The surface that the binder covers on this bacterial DUF4326 domain-containing protein has three parts: a β-hairpin with an accessible backbone edge, a hydrophobic patch rich in aromatic side chains, and a helix lined with aspartates. The binder is a 75-residue miniprotein that meets it with an extended N-terminal segment and two helices.

Target sequence: MSRDEVKPETESPRRIQLKRTKGWKMPPNTVKVTRPGKWGNQFKVGDKFLMVDDDGARLKEYVCASDAEAVYCYKNYINSQFGMDLLDDAQKELRGKNLACWCRPGAPCHADVLLEIANADDTP

Starting binder: QKWNLIPKRKGKPPKGTVEMRIRRFIFYLKVIKLLIELLKKKEKEDPESAKEIAGQIIYLIKEAIKDLTFILKNQ

The predicted pose of the binder on its target:
């Protein structure tokens, strides 16, 4: 038998695609991370945002041009001084849970950011 | 130089130590100062941007007051 993967006592959390097909049910131990809601990504493609440097000395404009950039914006926000309360909440509320969103498998999605942050071993 | 996105809408109320809240309060004041300077430049030339900037200033002031209130209660 190949031992390519050994499952831990608890299953590794993963991203789940929400579906509208008849009979589909959300798996147990799963949190929906879509808009509208606490875990949704407020940084939409096409939106303009202001950015500030770490010293609070300079401003610049930024525009999300793609889904990948919207995910980058989310990662920037949750790791910034503006988002530290949401980062703390992710580590407390989402650790060990699957995260469900509409994004197709392999597509850029902020759920991957939340998975990484919530399940990190040495969180600050 | 790292750059941080300024949120447009309120998140959950912040949690943190008194020290973390003091640091964030100071940072909010710096950002508010920058936004006020930008508001002054935009007020006549771009009223829609000025309105949005004013809303961001109000948001940050409210967040700064929450941090200061926590510090007062927990010193």
């Amino acid at each position: 038998m190949s031992r390519d993967e050994v499952k831990p006592e608890t299953e590794s959390p993963r991203r789940i695609q929400l579906k509208r097909t008849k009979g589909w049910k959300m798996p147990p131990n799963t949190v929906k991370v879509t808009r509208p809601g606490k875990w949704g990504n407020q940084f939409k493609v096409g939106d303009k945002f202001l950015m500030v440097d770490d010293d609070g000395a300079r401003l610049k404009e930024y525009v999300c041009a793609s889904d990948a950039e919207a995910v980058y914006c989310y990662k920037n926000y949750i790791n910034s001084q503006f988002g530290m309360d949401l980062l703390d909440d992710a580590q407390k509320e989402l650790r060990g849970k699957n995260l469900a969103c509409w994004c197709r498998p392999g597509a850029p999605c902020h759920a991957d950011v939340l998975l990484e942050i919530a399940n990190a071993d040495d969180t600050p | 130089q790292k750059w941080n996105l300024i949120p447009k809408r309120k998140g959950k109320p912040p949690k943190g130590t008194v020290e973390m809240r003091i640091r964030r309060f100071i940072f909010y004041l710096k950002v508010i100062k920058l936004l006020i300077e930008l508001l002054k430049k935009k007020e006549k030339e771009d009223p829609e941007s000025a309105k949005e900037i004013a809303g961001q200033i109000i948001y940050l002031i409210k967040e700064a007051i929450k941090d200061l209130t926590f510090i007062l209660k927990n010193q």

Every structure and binding effect described here is computed, not measured. Each round makes one or two replacements in the running best, which is at first the starting binder.

The first round is L5P+Q56L. Binder Leu5 lies among target Phe43, Phe49, Met51, Cys73 and Asn76, while binder Gln56 grazes target Leu50. Grafting the pair onto the running best improves its predicted grip, and both are kept. Pro5 loses a backbone hydrogen bond to target Asn76 but retains the same neighbours and adds Tyr77. Its compact ring may suit this aromatic pocket, although a contribution from Leu56, still only grazing the target, cannot be excluded.

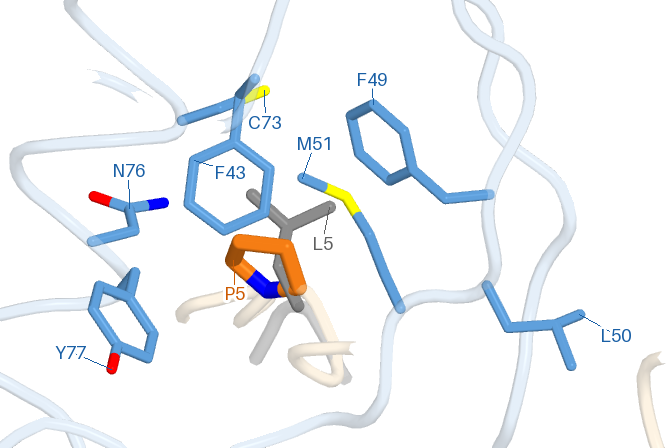
L5P, with the old side chain in gray, the new one in orange, and target residues including Phe43, Phe49, Met51 and Tyr77 in blue. Here and below, any dashes link polar atoms that lie close in one sampled model; some don't hold up in repeat predictions, and the text doesn't count them.

In K30D+L34E, binder Lys30 brushes target Asp55 and Gly56, and binder Leu34 covers the hairpin from Gly56 to Leu59. The prediction: a worse binder. Asp30 rests on target Gly56, and Glu34 retains only Ala57 and Leu59. Carboxylates are probably ill suited to covering a nonpolar surface beside an already acidic turn.

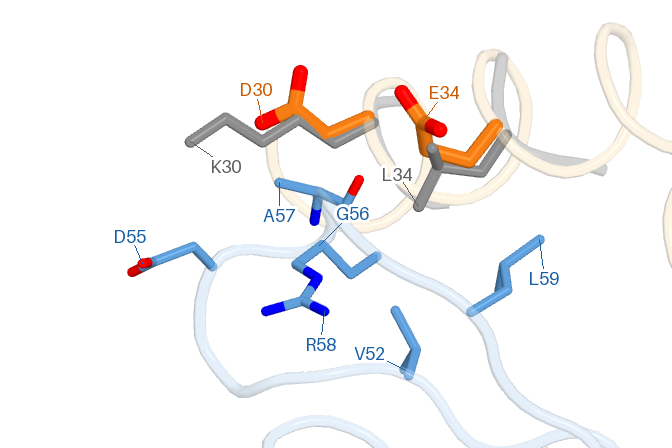
K30D+L34E beside target Val52 and Asp55 through Leu59.

Next comes I6W+P14N. Binder Ile6 pairs its backbone with target Leu50 and lies against Leu50, Val52 and Phe82; binder Pro14 touches target Asp85. Predicted binding after these replacements: reduced. The variant cannot be placed reliably, so crowding by the large indole is only a conjecture.

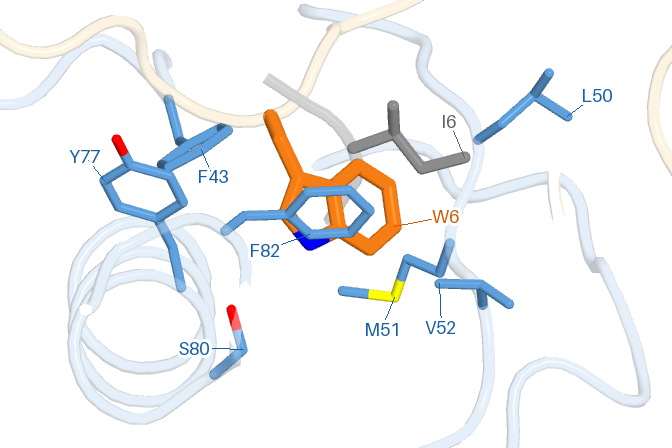
I6W laid onto the earlier design's pose, near target Leu50, Val52 and Phe82.

R9E+L34F alters binder Arg9, which leans on target Gln42, and Leu34 on the hairpin. Grafting it onto the running best greatly loosens the modelled grip. No dependable pose emerges, leaving charge reversal and added bulk as possible causes that cannot be separated.

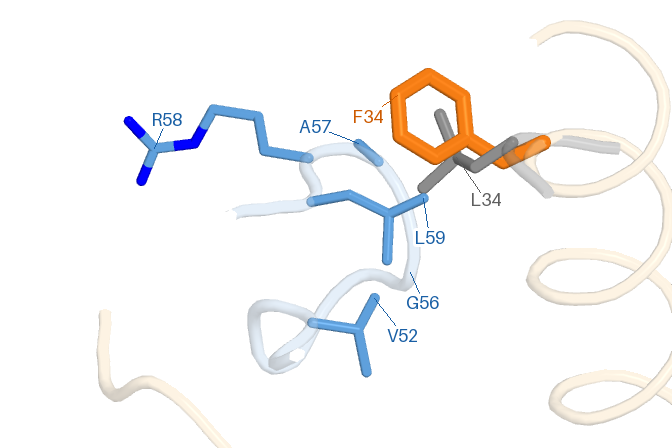
L34F with target Val52 and Gly56 through Leu59.

In K2F+F27I, binder Lys2 shares a backbone hydrogen bond with target Asp54, and binder Phe27 spans target Val52, Gly56, Gln81 and Phe82. The computed result: a worse binder. Phe2 preserves the bond and rests against Asp54, but Ile27 scarcely reaches the target. The likelier cost is the loss of a ring that bridges the hairpin and the neighbouring loop.

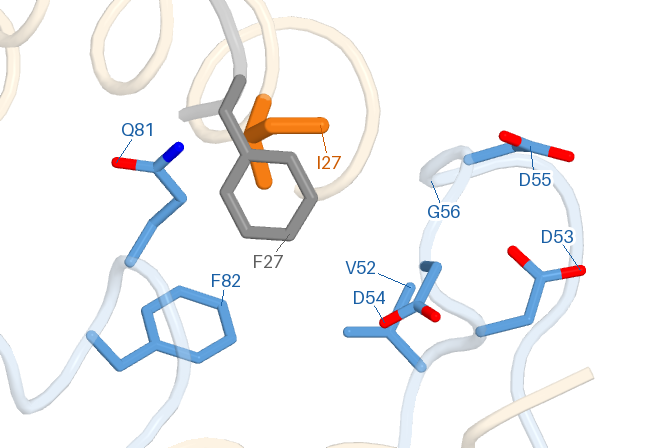
F27I with target Val52 through Gly56, Gln81 and Phe82.

P7L+S49M replaces binder Pro7, which touches target Tyr77 and Phe82, and Ser49, which has no lasting partner. Predicted binding after this round: greatly improved, and the variant becomes the running best. Leu7 lies against target Gln42, Phe43 and Tyr77, Met49 reaches target Glu61, and binder Lys15 gains a salt bridge to target Asp89. Added packing at either replaced position could account for the gain.

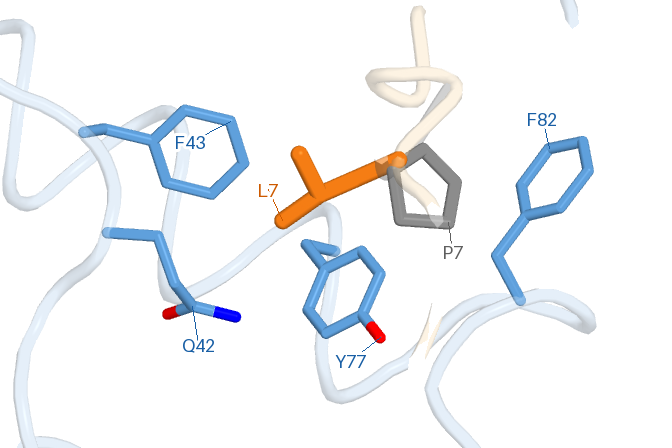
P7L among target Gln42, Phe43, Tyr77 and Phe82.

W3Q+R9M involves binder Trp3, which lies across target Met51, Val52, Asp53, Arg58, Leu59 and Lys60, and Arg9, now just skimming target Tyr77. Grafting the pair onto the running best is expected to loosen its grip severely. There is no trustworthy pose to inspect, but glutamine is unlikely to cover both hairpin strands as a broad indole does.

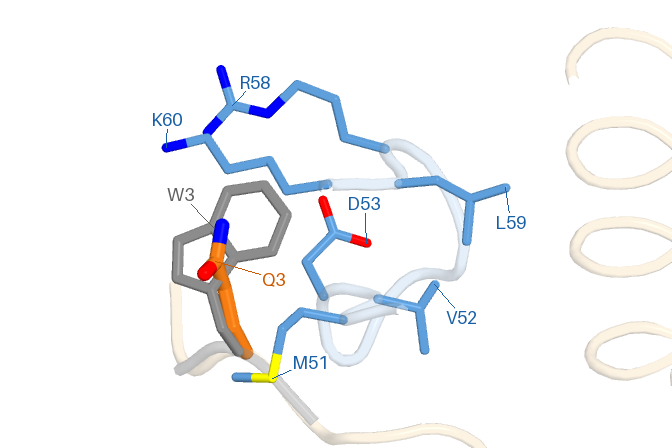
W3Q with target Met51 through Asp53 and Arg58 through Lys60.

F27R+L38V changes the binder's bridging Phe27 and its Leu38, which rests on target Leu50 and Leu59. The prediction: a far worse binder. Arg27 hydrogen-bonds to target Gln81 and the backbone of Asp53 and Asp54, while Val38 hardly reaches Leu59. The new polar bonds apparently do not repay the nonpolar packing lost at the two sites.

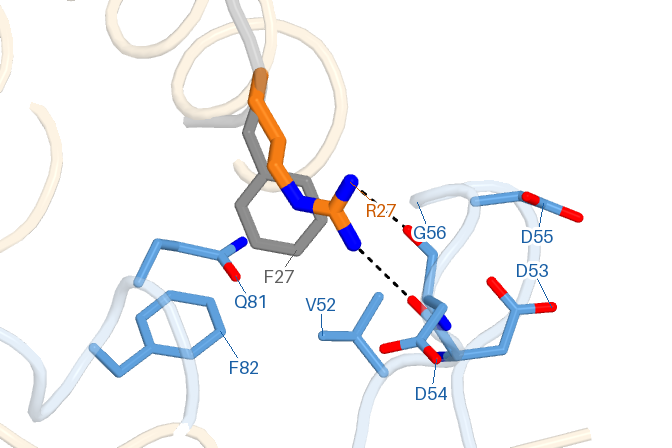
F27R beside target Asp53, Asp54, Gln81 and Phe82.

K2R+L38V pairs the same shortening of Leu38 with a replacement of binder Lys2, the backbone partner of target Asp54. Predicted binding afterwards: essentially unchanged, so the running best stands. Arg2 adds a salt bridge to target Asp54 and a hydrogen bond to the Asn79 backbone; Val38 keeps target Leu59 but gives up Leu50. A gain may offset a loss, or both replacements may matter little.

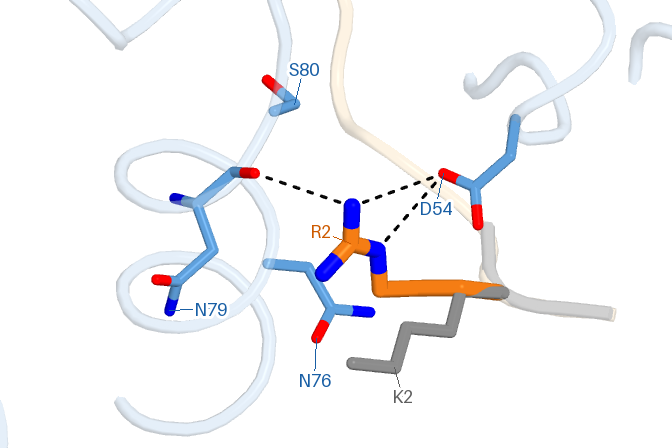
K2R with target Asp54, Asn76, Asn79 and Ser80.

Y28L acts alone on binder Tyr28, which sits against target Phe82. Grafting it onto the running best improves the computed grip, and it is carried forward. Leu28 keeps the same partner, while binder Asn4 also meets Phe82 and binder Arg9 reaches target Leu86. A smaller, wholly nonpolar side chain may let the binder settle more comfortably around the phenyl ring.

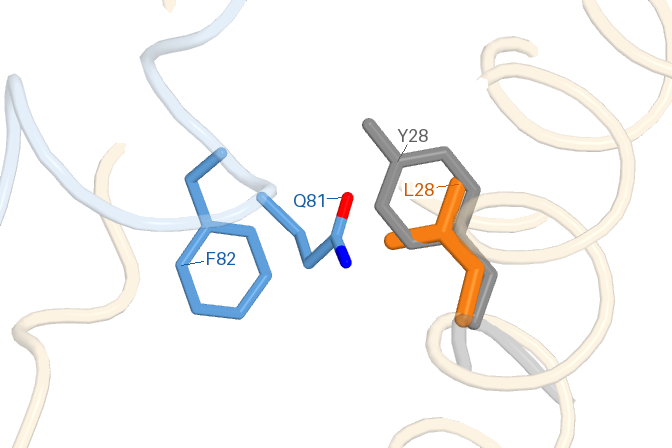
Y28L next to target Gln81 and Phe82.

In L7S+K15F, binder Leu7 touches target Gln42, Phe43 and Tyr77. Binder Lys15 touches target Asp88 and pairs with Asp89, close to the like charge of Lys92. The modelled result: a better binder, and the new running best. Ser7 hydrogen-bonds to Gln42 and keeps both aromatic neighbours. Phe15 lies on target Met84, Asp85 and Asp88, and binder Lys12 gains a salt bridge to Asp88. The new polar bonds, the ring's packing and relief of repulsion may all contribute.

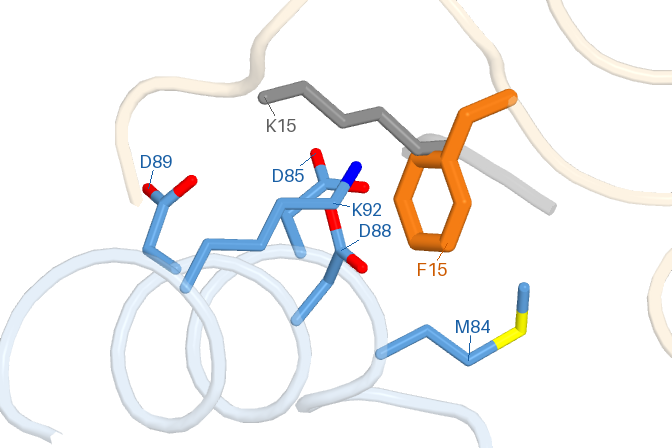
K15F with target Met84, Asp85, Asp88, Asp89 and Lys92.

I53A+L60I concerns the binder's second helix, where Ile53 grazes target Leu50 and Leu60 touches target Phe82. Predicted binding after this pair: about the same, and neither is kept. Ala53 makes no lasting contact, while Ile60 still meets Phe82. Losing a marginal contact and exchanging one aliphatic isomer for another seem to cost little.

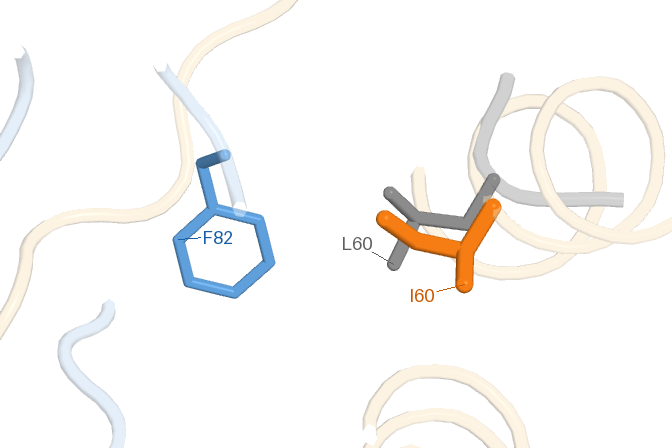
L60I beside target Phe82.

In R9F+L35I, binder Arg9 by now hydrogen-bonds to target Gln42 and the Lys38 backbone and touches Tyr77 and Leu86; binder Leu35 rests on target Leu59. Grafting the pair onto the running best loosens its predicted grip. Ile35 keeps its partner, whereas Phe9 lies on target Asp85 and Leu86, and binder Lys12 loses its bonds to target Asp85 and Asp88. A plausible cause is that a phenyl ring cannot supply arginine's hydrogen bonds.

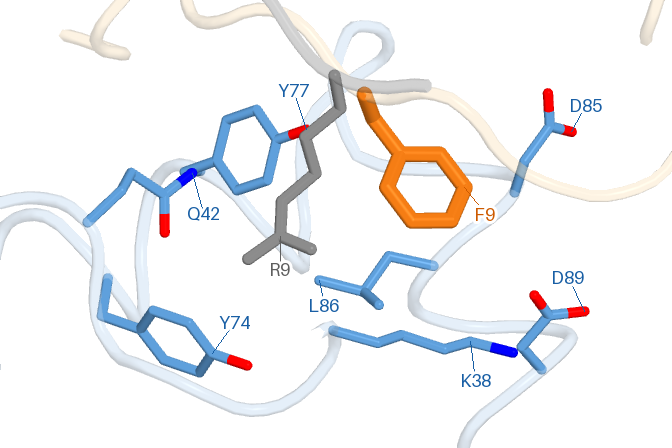
R9F among target Lys38, Gln42, Tyr77, Asp85 and Leu86.

R24Q+M49I replaces binder Arg24, which lies along target Gln81 and Met84, and binder Met49, which touches target Glu61. The prediction: a worse binder. Gln24 only brushes its neighbours, and Ile49 has no stable partner. Both positions appear to need a long side chain to reach the target, though their shares of the loss are unknown.

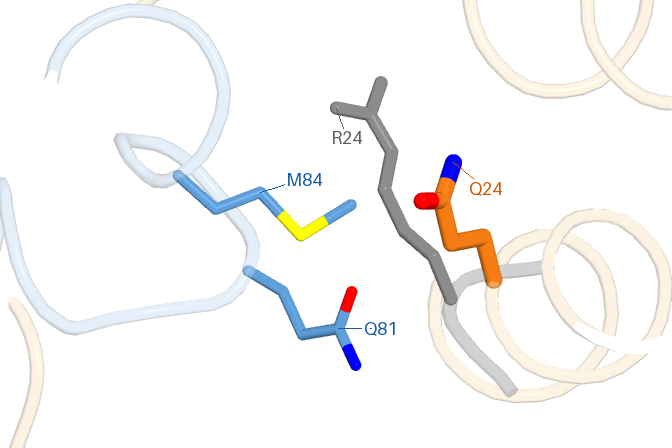
R24Q with target Gln81 and Met84.

P5I returns to binder Pro5, in the pocket of target Phe43, Phe49, Met51, Cys73, Asn76 and Tyr77. Computed binding after this replacement: greatly reduced. The binder shifts, Ile5 lands on target Leu50 and Phe82, and binder Lys2 loses its backbone bond to target Asp54. Since both leucine and proline occupy the pocket, the difficulty is probably isoleucine's shape, with its branch next to the backbone.

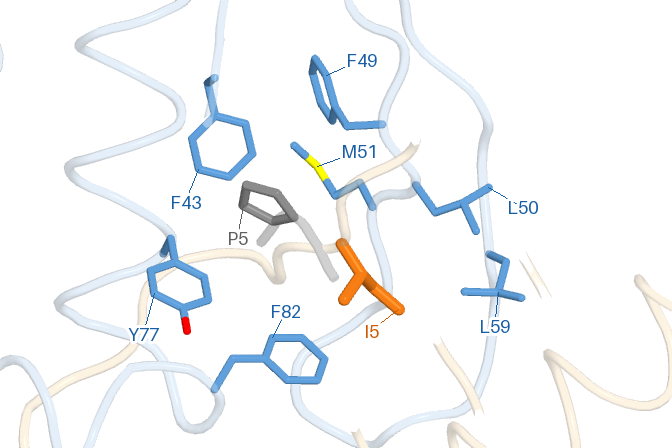
P5I with target Phe43, Phe49, Leu50, Met51, Tyr77 and Phe82.

In L34V+L56G, binder Leu34 covers target Ala57, Arg58 and Leu59, and binder Leu56 skims target Leu50. Grafting these onto the running best sharply loosens its modelled grip. Val34 no longer reaches Arg58, and the new glycine has no lasting contact. Such modest changes hardly explain so large an effect; valine and glycine both favor helices less than leucine does and may unsettle the binder's fold.

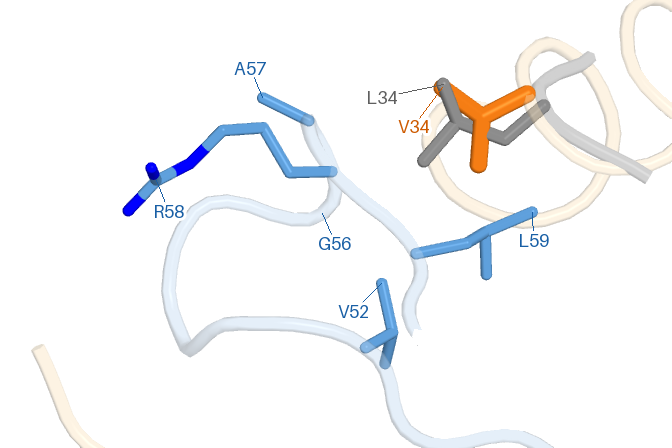
L34V beside target Ala57, Arg58 and Leu59.

W3E+F27I replaces two binder rings, Trp3 across the hairpin and Phe27 against target Asp55, Gly56, Gln81 and Phe82. The expected result: a far worse binder. Glu3 forms a salt bridge with target Lys60 but packs against only that residue and Met51, and Ile27 retains only Gln81. An exposed ion pair is probably a poor substitute for broad aromatic coverage.

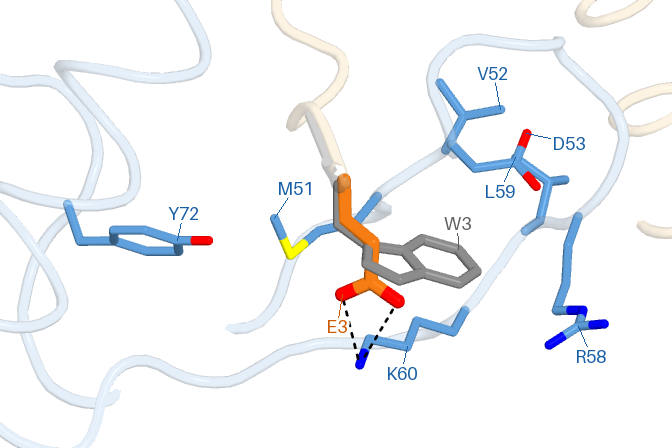
W3E with target Met51, Val52, Asp53, Arg58, Leu59 and Lys60.

K2I changes binder Lys2, which keeps its backbone bond to target Asp54 and touches Asp54 and Asn76. Predicted binding after this replacement: greatly reduced. The pose changes, Ile2 moves to target Val52 and Phe82, and binder Trp3 loses target Val52 and Asp53. Lysine, arginine and phenylalanine all preserve the backbone bond, which suggests that branching beside the main chain disturbs the pairing.

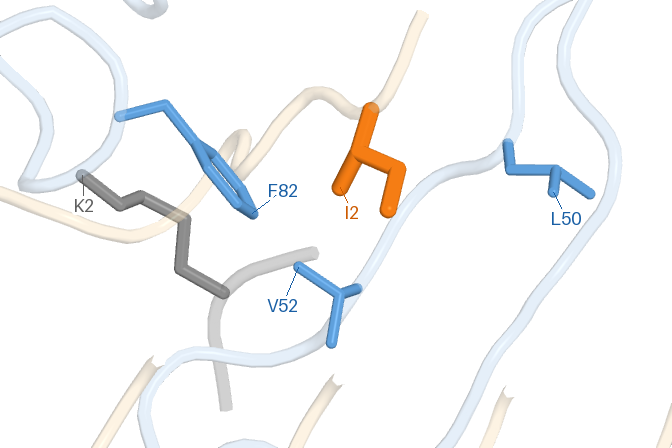
K2I, with the old binder laid onto the new pose, near target Leu50, Val52 and Phe82.

The best design overall carries L5P+P7S+K15F+Y28L+S49M+Q56L. It is predicted to bind far better than the starting binder, and its interface is modelled with confidence.

Final binder: QKWNPISKRKGKPPFGTVEMRIRRFIFLLKVIKLLIELLKKKEKEDPEMAKEIAGLIIYLIKEAIKDLTFILKNQ

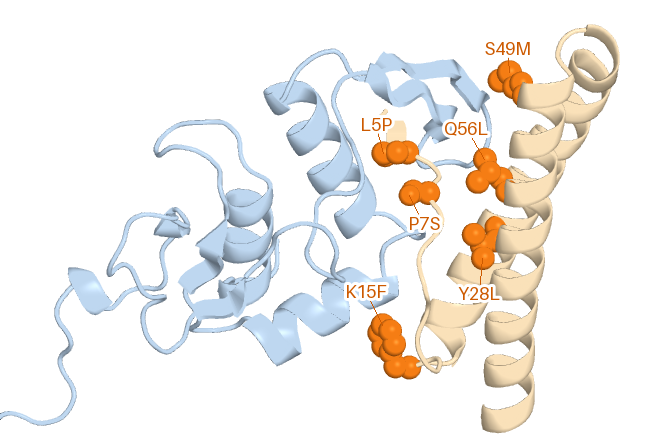
The whole final complex, with the target in pale blue, the binder in pale orange, and side chains that differ from the start as orange spheres.

The predictions favor a binder whose N-terminal segment pairs with the hairpin edge, binder positions 2, 4 and 6 bonding through the backbone to target Asp54, Val52 and Leu50. Along that segment they favor lysine or arginine at 2, tryptophan at 3 across both strands, proline at 5 in the aromatic pocket, and isoleucine at 6. In the following loop, the preferred design has Ser7 and Arg9 hydrogen-bonded to target Gln42, with Lys12 and Phe15 against the acidic helix.

From the binder's helices, the predictions favor phenylalanine at 27 and leucine at 28 around target Phe82, leucine at 34 over the hairpin, and long side chains at 24 and 49. They disfavor isoleucine at 2 or 5, each tested alone. On the less direct evidence of paired replacements, they also disfavor removing the rings at 3 and 27, giving up Arg9, placing acids beside the hairpin turn, and putting poor helix formers at 34 and 56.